Changing an antibody against an HTH cro/C1-type protein

The target was an HTH cro/C1-type domain-containing protein from Oscillospiraceae, possibly a single domain of it, and the binder was an antibody Fv.

Target sequence: MKKEIRIPAYKRIWCKIRYYQQLNDITNETLAKYLNISVRTLSTYDKDAKNLTLGSIDGFLYNTGLSLEQLNTL

Starting antibody: VH: EVQLVESGGGLVQPGGSLRLSCVASGFTFSISNMNWVRQAPGKGLEWLSYIISSGSSTYYADSVKGRFTISRDNAKNSMYLQMNSLRAEDTAVYYCVRRQIVLYPDEPPELSQSWGQGTLVTVSS VL: DIVMTQSPLSLPVTPGEPASISCRSSQSLTAVGINFLDWYLQKPGQSPQLLIYLASKRFSGVPDRFSGSGSGTDFTLKISRVEAEDVGVYYCMQSYDGRTFGQGTRLEIK

The two are predicted to dock like this:
């Protein structure tokens, strides 16, 4: 039986966050503030975002004014 | 249509102060992050400063940190750059810049970027 | 600090011929497949304008003769057939860590 390969949800969301950042010219310092994490943690999440919390995602959505639906459809 | 208009440039002596303004129209200023960029005569571009939409967080290039202060007044659709302790190397055209995704119902997101026309600051004895 | 190096710094081109501008960064600008690299054009007497973002995507209204490519530390802007209106200074800009412009490439008609 052939298994379907999927991208973990936290990786998809992290990619959308970085995509939004690039499009809106948001600095790493501001992104880290929105997520309530350190700038160093951004590099950690670029390698593996498994510890990206819903709390951090909510902080990003609150500060950008995006809904989760809007973020996911980028 | 998006417009950004800088003003407040002029001639100032070294050690002096100057305040630049950027007045915005054609978009929702209060949710936009804003930037200052400068270009010395005959030289390239230099990113200077960034202010988030609420005004609660700001960032500065090392070349201006401690001397320049970015601020905004969302009720007036305006951003400001207070420049203190000016030096000859601060002579440049200063641009205000906006970059943001514009979201529409039932349509793909649209990237928007706008630059003002710039205001000249000359620091000379 | 990320250093951005453009080449050539001066690019004289015959109208109708292709042009290519290189931009190299001191460290990778790629995170999770996202390239934090833009290209700008500053025409004589004008403010800079965005041409390419995400290293390869054309901004709205930019003619399809402009294309961008690359990843990591090496990026290229190409103009397939140069026109007189393309004269100006081209800048790459990284936004991966801080914001740094390249030194510019002056494109001129010879």
């Amino acid at each position: 039986m052939k298994k379907e390969i999927r991208i973990p949800a936290y990786k998809r969301i992290w990619c959308k966050i970085r995509y939004y950042q690039q499009l809106n010219d948001i600095t790493n310092e501001t992104l880290a503030k929105y997520l309530n994490i350190s700038v160093r943690t951004l590099s950690t999440y670029d390698k593996d975002a498994k510890n990206l919390t819903l709390g951090s995602i909510d902080g990003f959505l609150y500060n950008t004014g995006l809904s989760l639906e809007q973020l996911n459809t980028l | 249509e998006v417009q950004l208009v800088e003003s407040g440039g002029g001639l100032v002596q070294p050690g002096g102060s100057l305040r630049l303004s950027c007045v915005a129209s054609g978009f929702t200023f209060s949710i936009s992050n804003m930037n200052w960029v400068r270009q010395a005569p005959g030289k390239g571009l230099e990113w200077l400063s960034y202010i988030i939409s609420s005004g609660s967080s700001t960032y500065y290039a090392d070349s201006v940190k401690g001397r320049f202060t970015i601020s905004r007044d969302n009720a007036k659709n305006s951003m400001y750059l207070q420049m203190n302790s000016l030096r000859a190397e601060d002579t440049a055209v200063y641009y205000c810049v906006r970059r943001q995704i514009v979201l529409y119902p039932d349509e793909p997101p649209e990237l928007s970027q706008s630059w003002g026309q710039g205001t000249l600051v000359t620091v000379s004895s | 600090d990320i250093v951005m190096t453009q080449s050539p710094l001066s690019l004289p081109v015959t109208p109708g011929e292709p042009a290519s501008i290189s931009c190299r960064s001191s460290q990778s600008l790629t995170a999770v497949g996202i390239n934090f690299l833009d290209w700008y054009l500053q025409k004589p007497g004008q403010s800079p304008q965005l041409l390419i973002y995400l290293a390869s995507k054309r901004f709205s209204g930019v003619p399809d003769r402009f294309s961008g490519s690359g990843s990591g530390t090496d990026f290229t802007l190409k103009i397939s057939r140069v026109e007189a209106e393309d004269v100006g200074v081209y800048y790459c800009m990284q936004s991966y860590d801080g914001r740094t412009f390249g030194q510019g490439t002056r494109l001129e008609i010879k």

The site centred on a target helix carrying Arg18, Tyr19, Gln22, Leu23 and Asn24, continued through the loop from Asp25 to Thr27, and reached the next helix. Initially, the antibody's light chain (LC) covered the area around Arg18 and Gln22, while its heavy chain (HC) met Leu23 with CDR-H3 and Thr27 and Thr30 with CDR-H2.

Antibody residues are labelled HC or LC, unlabelled residues belong to the target, and numbering is sequential along each chain. All structures and outcomes here were computed, and none was measured in a lab. Each design was made from, and compared with, the best so far, called the reference.

Design 1. The starting antibody was altered by HC Y50F, HC Q100N and LC Y96W. Its predicted grip tightened, making it the reference. LC Trp96 kept a backbone hydrogen bond to Asn28 and added contact with Arg18, a plausible partner for a broad aromatic ring. The HC 50 ring traded Thr30 for Asp25, while HC 100 lost its faint contact with Asn24. No single change could take the credit.

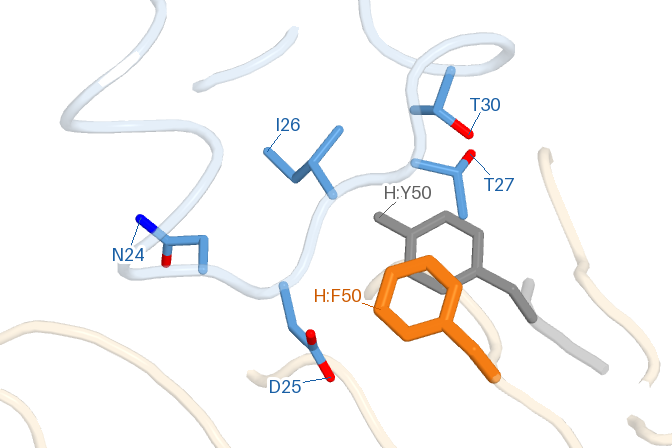
HC Y50F near Asp25, Thr27 and Thr30, with the old side chain gray, the new one orange and target residues blue. Throughout, dashed lines are the polar contacts of just the one model drawn; the discussion ignores those that don't recur across predictions.

Design 2. With HC I101L and HC L103F, predicted affinity fell far below the reference. HC Ile101 had rested against Tyr20, Leu23 and Asn24, and HC Leu103 against Gln70. The variant could not be placed reliably, so its contacts were unknown. Both replacements were hydrophobic, suggesting a problem of shape.

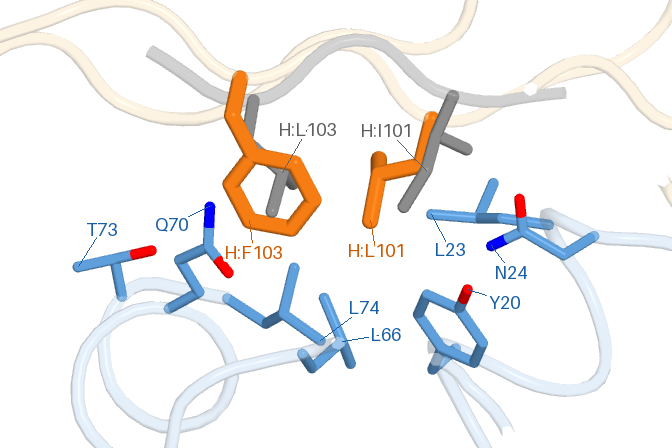
HC I101L and HC L103F with Tyr20, Leu23, Asn24 and Gln70.

Design 3. The variant carrying HC Y59R, HC L103V and LC F36L was predicted to bind far less tightly than the reference. The original residues had met Thr27, Gln70 and the Gln21–Gln22 pair, respectively. No dependable arrangement emerged for their replacements. Losing flat aromatic surfaces may have hurt, but the changes could not be separated.

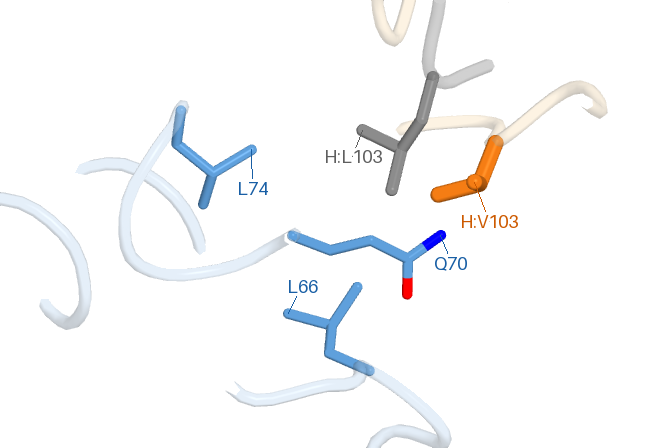
HC L103V, laid onto the earlier pose, with Leu66, Gln70 and Leu74.

Design 4. The changes HC I52L, HC P109V and LC N35K greatly loosened the modelled grip. HC Pro109 had contacted Tyr19, Leu23 and Leu74, whereas valine kept only Leu74. The other two positions stayed peripheral, and LC Leu54 lost Leu23. Proline restricts the backbone, so replacing it may have unsettled CDR-H3.

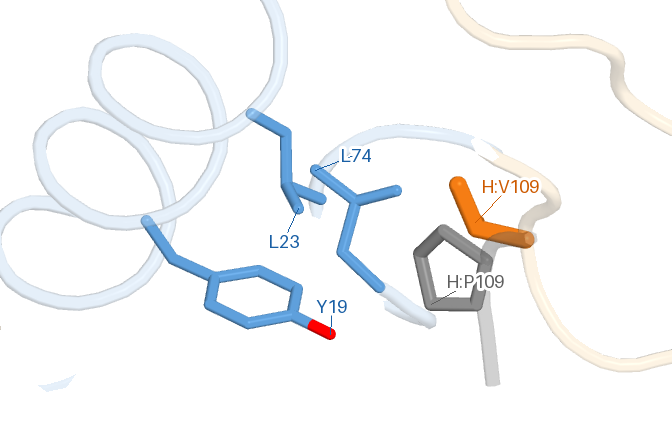
HC P109V beside Tyr19, Leu23 and Leu74.

Design 5. After HC F50N, LC V32F and LC L54Y, computed affinity dropped sharply. HC Phe50 had lain against Asp25 and Thr27, LC Val32 among Trp14, Cys15, Arg18 and Asp46, and LC Leu54 against Tyr19, Gln22 and Leu23. The new complex was too uncertain to read, though large rings might have crowded those LC positions.

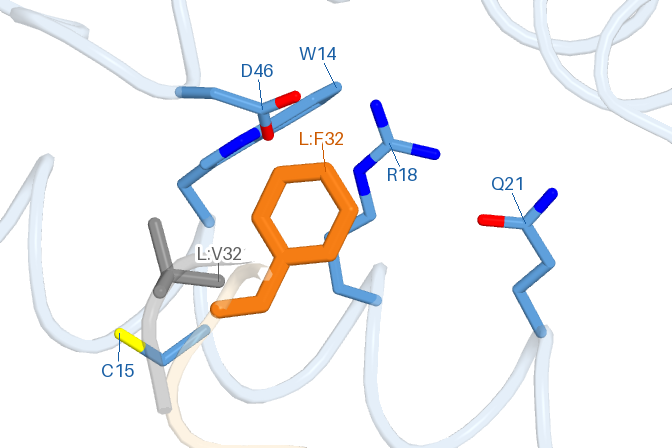
LC V32F, laid onto the earlier pose, with Trp14, Cys15, Arg18 and Asp46.

Design 6. The LC L54D variant was predicted to bind far more tightly and became the reference. Leucine had pressed against Tyr19, Gln22 and Leu23, while aspartate only grazed the first two. HC Ile101 gained a backbone hydrogen bond to Asn24 and HC Leu103 reached Leu66, although HC Pro109 lost Tyr19 and Leu23. A smaller, polar residue in CDR-L2 perhaps let neighbouring loops settle better.

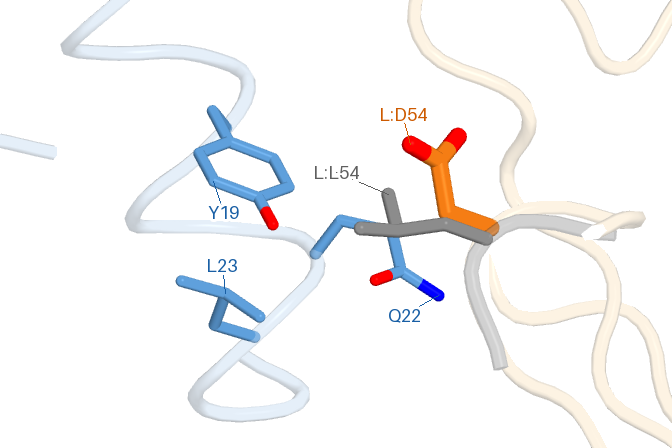
LC L54D beside Tyr19, Gln22 and Leu23.

Design 7. The antibody was altered by HC P109R and LC D54Y, and its predicted grip became much looser. HC Pro109 had touched Leu74, and LC Asp54 had skimmed Tyr19 and Gln22. No trustworthy placement was found for the variant. Added bulk and lost loop rigidity were both possible causes.

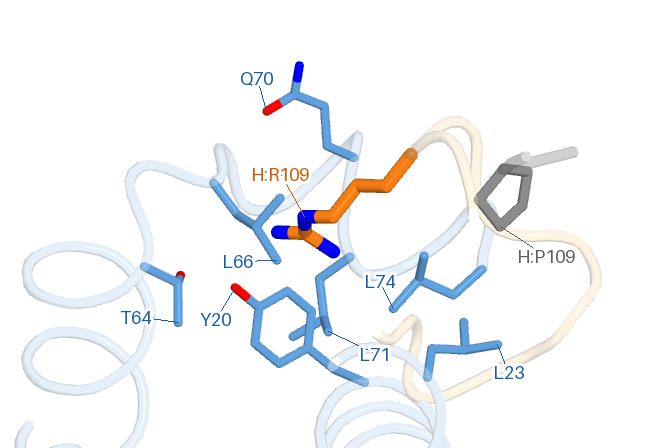
HC P109R, laid onto the earlier pose, with Tyr20, Leu23, Gln70 and Leu74.

Design 8. With HC S57L and LC I34P, expected affinity was greatly diminished. HC Leu57 made firmer contact with Lys33 than serine had, but LC Pro34, while keeping Arg18 and Tyr19, lost isoleucine's contact with Gln22. Proline's shorter reach and constrained backbone may have suited CDR-L1 poorly.

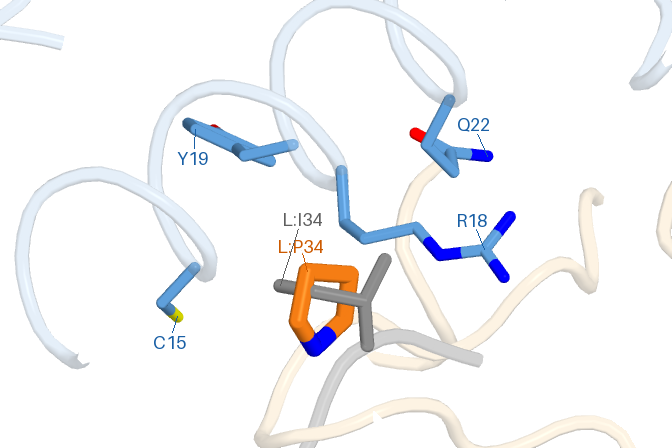
LC I34P with Cys15, Arg18, Tyr19 and Gln22.

Design 9. The variant with HC I101K, LC Y53D and LC S95A was predicted to bind less tightly than the reference. HC Ile101 and the framework residue LC Tyr53 had both covered Leu23. The antibody now sat differently: HC Lys101 made backbone hydrogen bonds with Lys16 and Thr73, the LC Ala95 backbone bonded to Tyr19, and LC Asp53 had no lasting partner. Charged residues probably made poor neighbours for Leu23.

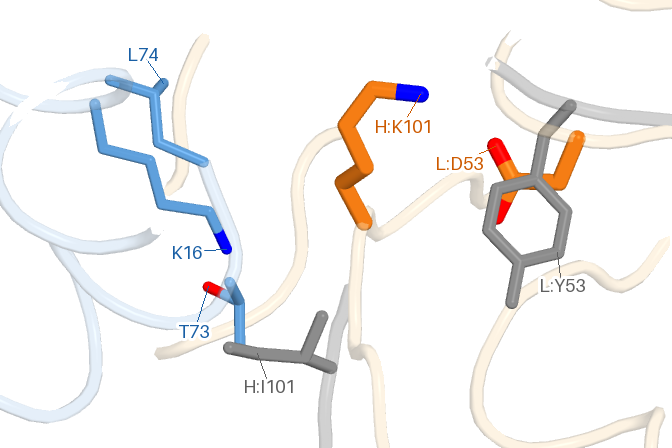
HC I101K and LC Y53D with Lys16, Thr73 and Leu74, the old antibody laid onto the new pose.

Design 10. Introducing HC I52W and LC R99T loosened the computed grip severely. LC Arg99 had held Asp25 through a salt bridge and a hydrogen bond to its backbone, and the short, neutral threonine offered neither. HC 52, previously brushing Thr30 and Tyr34, met Tyr20 as the antibody shifted, and HC Ile101 lost Asn24. Either change could have driven the movement.

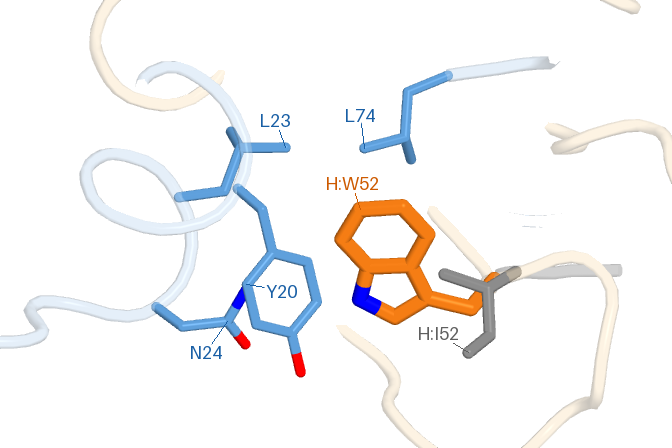
HC I52W with Tyr20, Leu23 and Asn24, the old antibody laid onto the new pose.

Design 11. For HC Y59W, LC A31S and LC N35D, predicted affinity was far below the reference. HC 59 still met Thr27, LC 35 still skimmed Gln22, and LC Ser31 replaced alanine's simple contact with Arg18 with hydrogen bonds to Arg18 and Asp46. These contacts did not explain the loss.

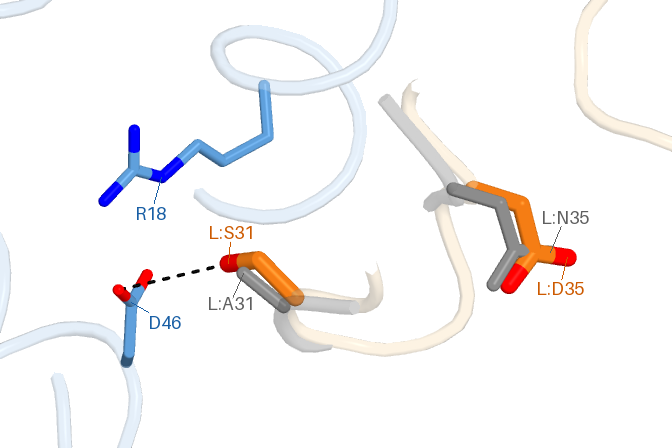
LC A31S and LC N35D with Arg18 and Asp46.

Design 12. The variant bearing HC N100D, HC P109A and LC R99V was expected to bind less tightly. LC Val99 lost the salt bridge to Asp25, HC Ala109 eased away from Leu74, and HC 100 stayed marginal. HC Arg99 picked up a salt bridge to Asp25, but the negative LC Asp38 now lay near that same acid, and HC Ile101 lost Asn24. The compensation was apparently incomplete.

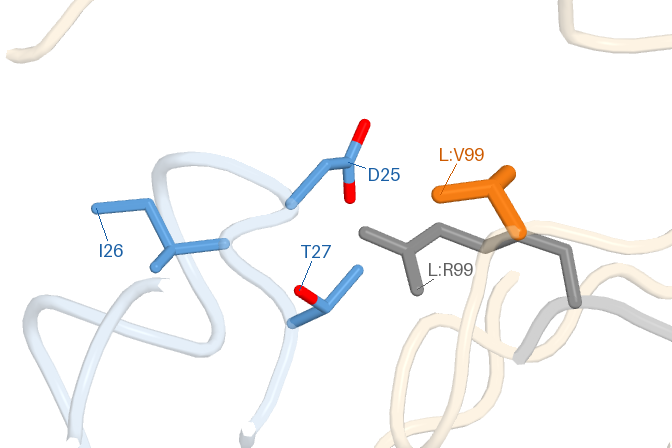
LC R99V beside Asp25, Ile26 and Thr27.

Design 13. The antibody was altered by LC N35S and LC M93F, leaving its predicted grip about as it was. Before and after, LC 35 only grazed Gln22 and LC 93 only grazed Asp25, which may explain the tolerance. Neither change was carried forward.

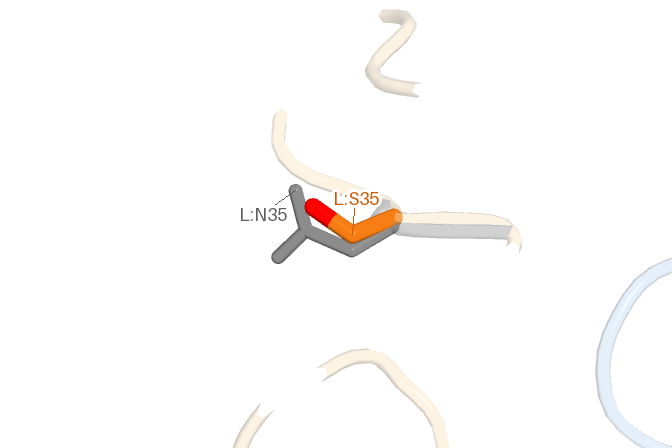
LC N35S, with no target residue close enough to draw.

Design 14. With HC F50Y and HC I52D, computed affinity improved, and this design became the reference. HC Phe50 had by now only slight contact with Asp25. The restored tyrosine hydrogen-bonded to that residue's backbone and lay against Asp25 and Thr27, while HC 52 stayed peripheral. HC Asn35 gained a bond to Asp25 and HC Arg99 one to Gln22, though LC Arg99 lost its bond to the Asp25 backbone. The tyrosine hydroxyl plausibly helped, but was not tested alone.

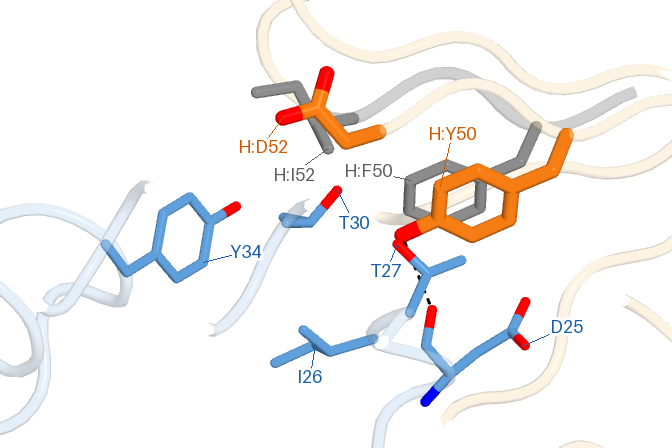
HC F50Y and HC I52D with Asp25, Thr27, Thr30 and Tyr34.

Design 15. The HC S57D variant was predicted to bind about as tightly as the reference and was not kept. Serine had hydrogen-bonded to Lys33, whereas aspartate formed a salt bridge with it and a hydrogen bond to Thr30. The cost of stripping water from the charges may have cancelled the gain.

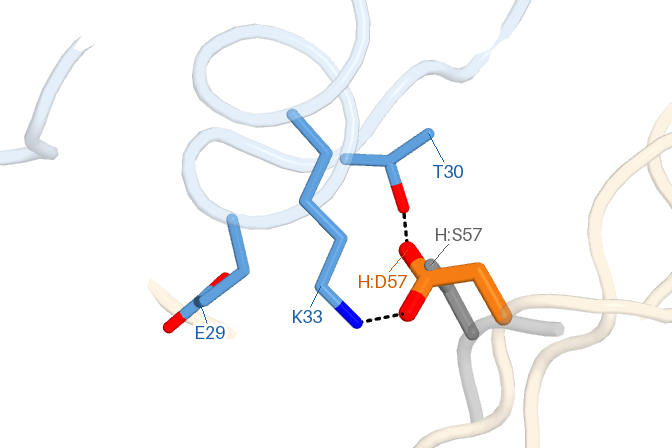
HC S57D beside Glu29, Thr30 and Lys33.

Design 16. The changes HC D52W and HC V102K greatly loosened the modelled grip. HC Trp52 pressed against Ile26 and Thr30, where aspartate had made little contact, and HC 102 remained without a stable partner. HC Asn33, HC Asn35 and HC Tyr50 lost hydrogen bonds to Asn24 or Asp25, suggesting that the large ring disturbed this polar network.

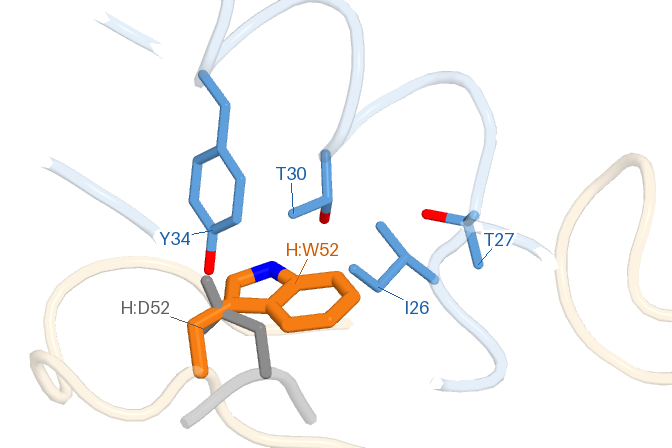
HC D52W with Ile26, Thr27, Thr30 and Tyr34.

Design 17. With LC F36L, predicted affinity fell far below the reference. Phenylalanine had lain across Gln21 and Gln22, but leucine met Tyr19 as the antibody shifted. New bonds to Thr27 and Thr30 appeared, while HC Tyr50 lost its bond to Asp25 and HC Ser57 its bond to Lys33. The ring seemed to help position the whole interface.

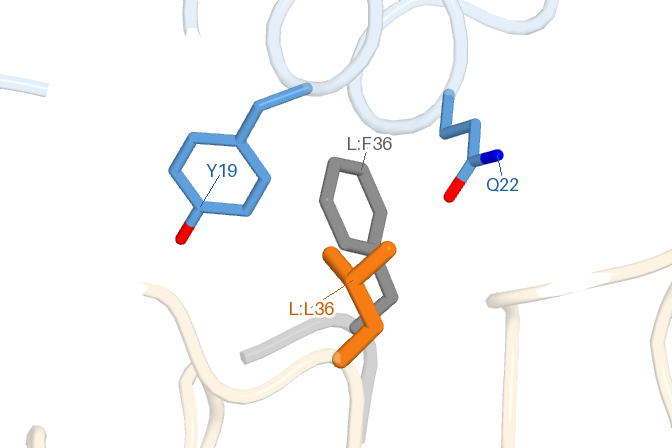
LC F36L with Tyr19 and Gln22, the old antibody laid onto the new pose.

The best overall was design 14, with a confidently modelled interface and far stronger predicted binding than the start. It carried HC I52D, HC Q100N, LC L54D and LC Y96W, with HC 50 back at tyrosine.

Final antibody: VH: EVQLVESGGGLVQPGGSLRLSCVASGFTFSISNMNWVRQAPGKGLEWLSYIDSSGSSTYYADSVKGRFTISRDNAKNSMYLQMNSLRAEDTAVYYCVRRNIVLYPDEPPELSQSWGQGTLVTVSS VL: DIVMTQSPLSLPVTPGEPASISCRSSQSLTAVGINFLDWYLQKPGQSPQLLIYDASKRFSGVPDRFSGSGSGTDFTLKISRVEAEDVGVYYCMQSWDGRTFGQGTRLEIK

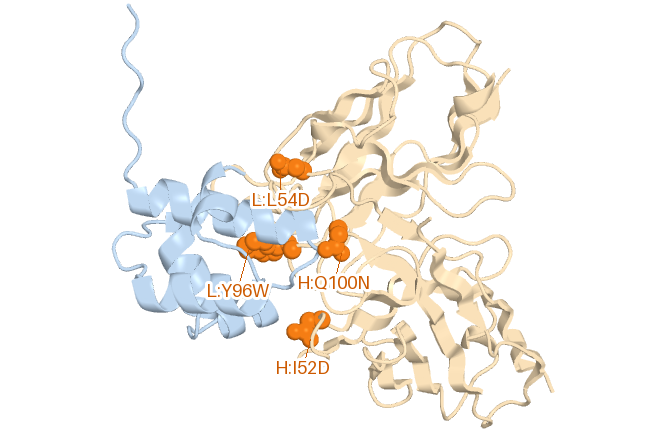
The whole final complex, with the target pale blue, the antibody pale orange and side chains that differ from the start as orange spheres.

Along the helix bearing Arg18, the predictions favored closely fitted hydrophobic side chains: compact LC Val32 and LC Ile34, aromatic LC Trp96 by Arg18, and LC Tyr53 and HC Ile101 over Leu23. The clearest evidence, from single changes, supported keeping the ring of LC Phe36 over Gln21 and Gln22 and placing a small, polar aspartate at LC 54.

Around Gln22 through Asp25, they favored polar partners. HC Asn33, HC Asn35, HC Tyr50, HC Arg99 and LC Asp38 supplied hydrogen bonds, and LC Arg99 supplied a positive charge for Asp25. Either serine or aspartate served at HC 57, opposite Lys33.

The predictions disfavored designs with large rings at HC 52, LC 32 or LC 54, proline at LC 34, or replacements for HC Ile101, HC Pro109 or LC Arg99, although all those changes came with others. Extra contacts at the edges did not reliably raise predicted affinity, and the favored designs preserved the fit from Arg18 to Asp25.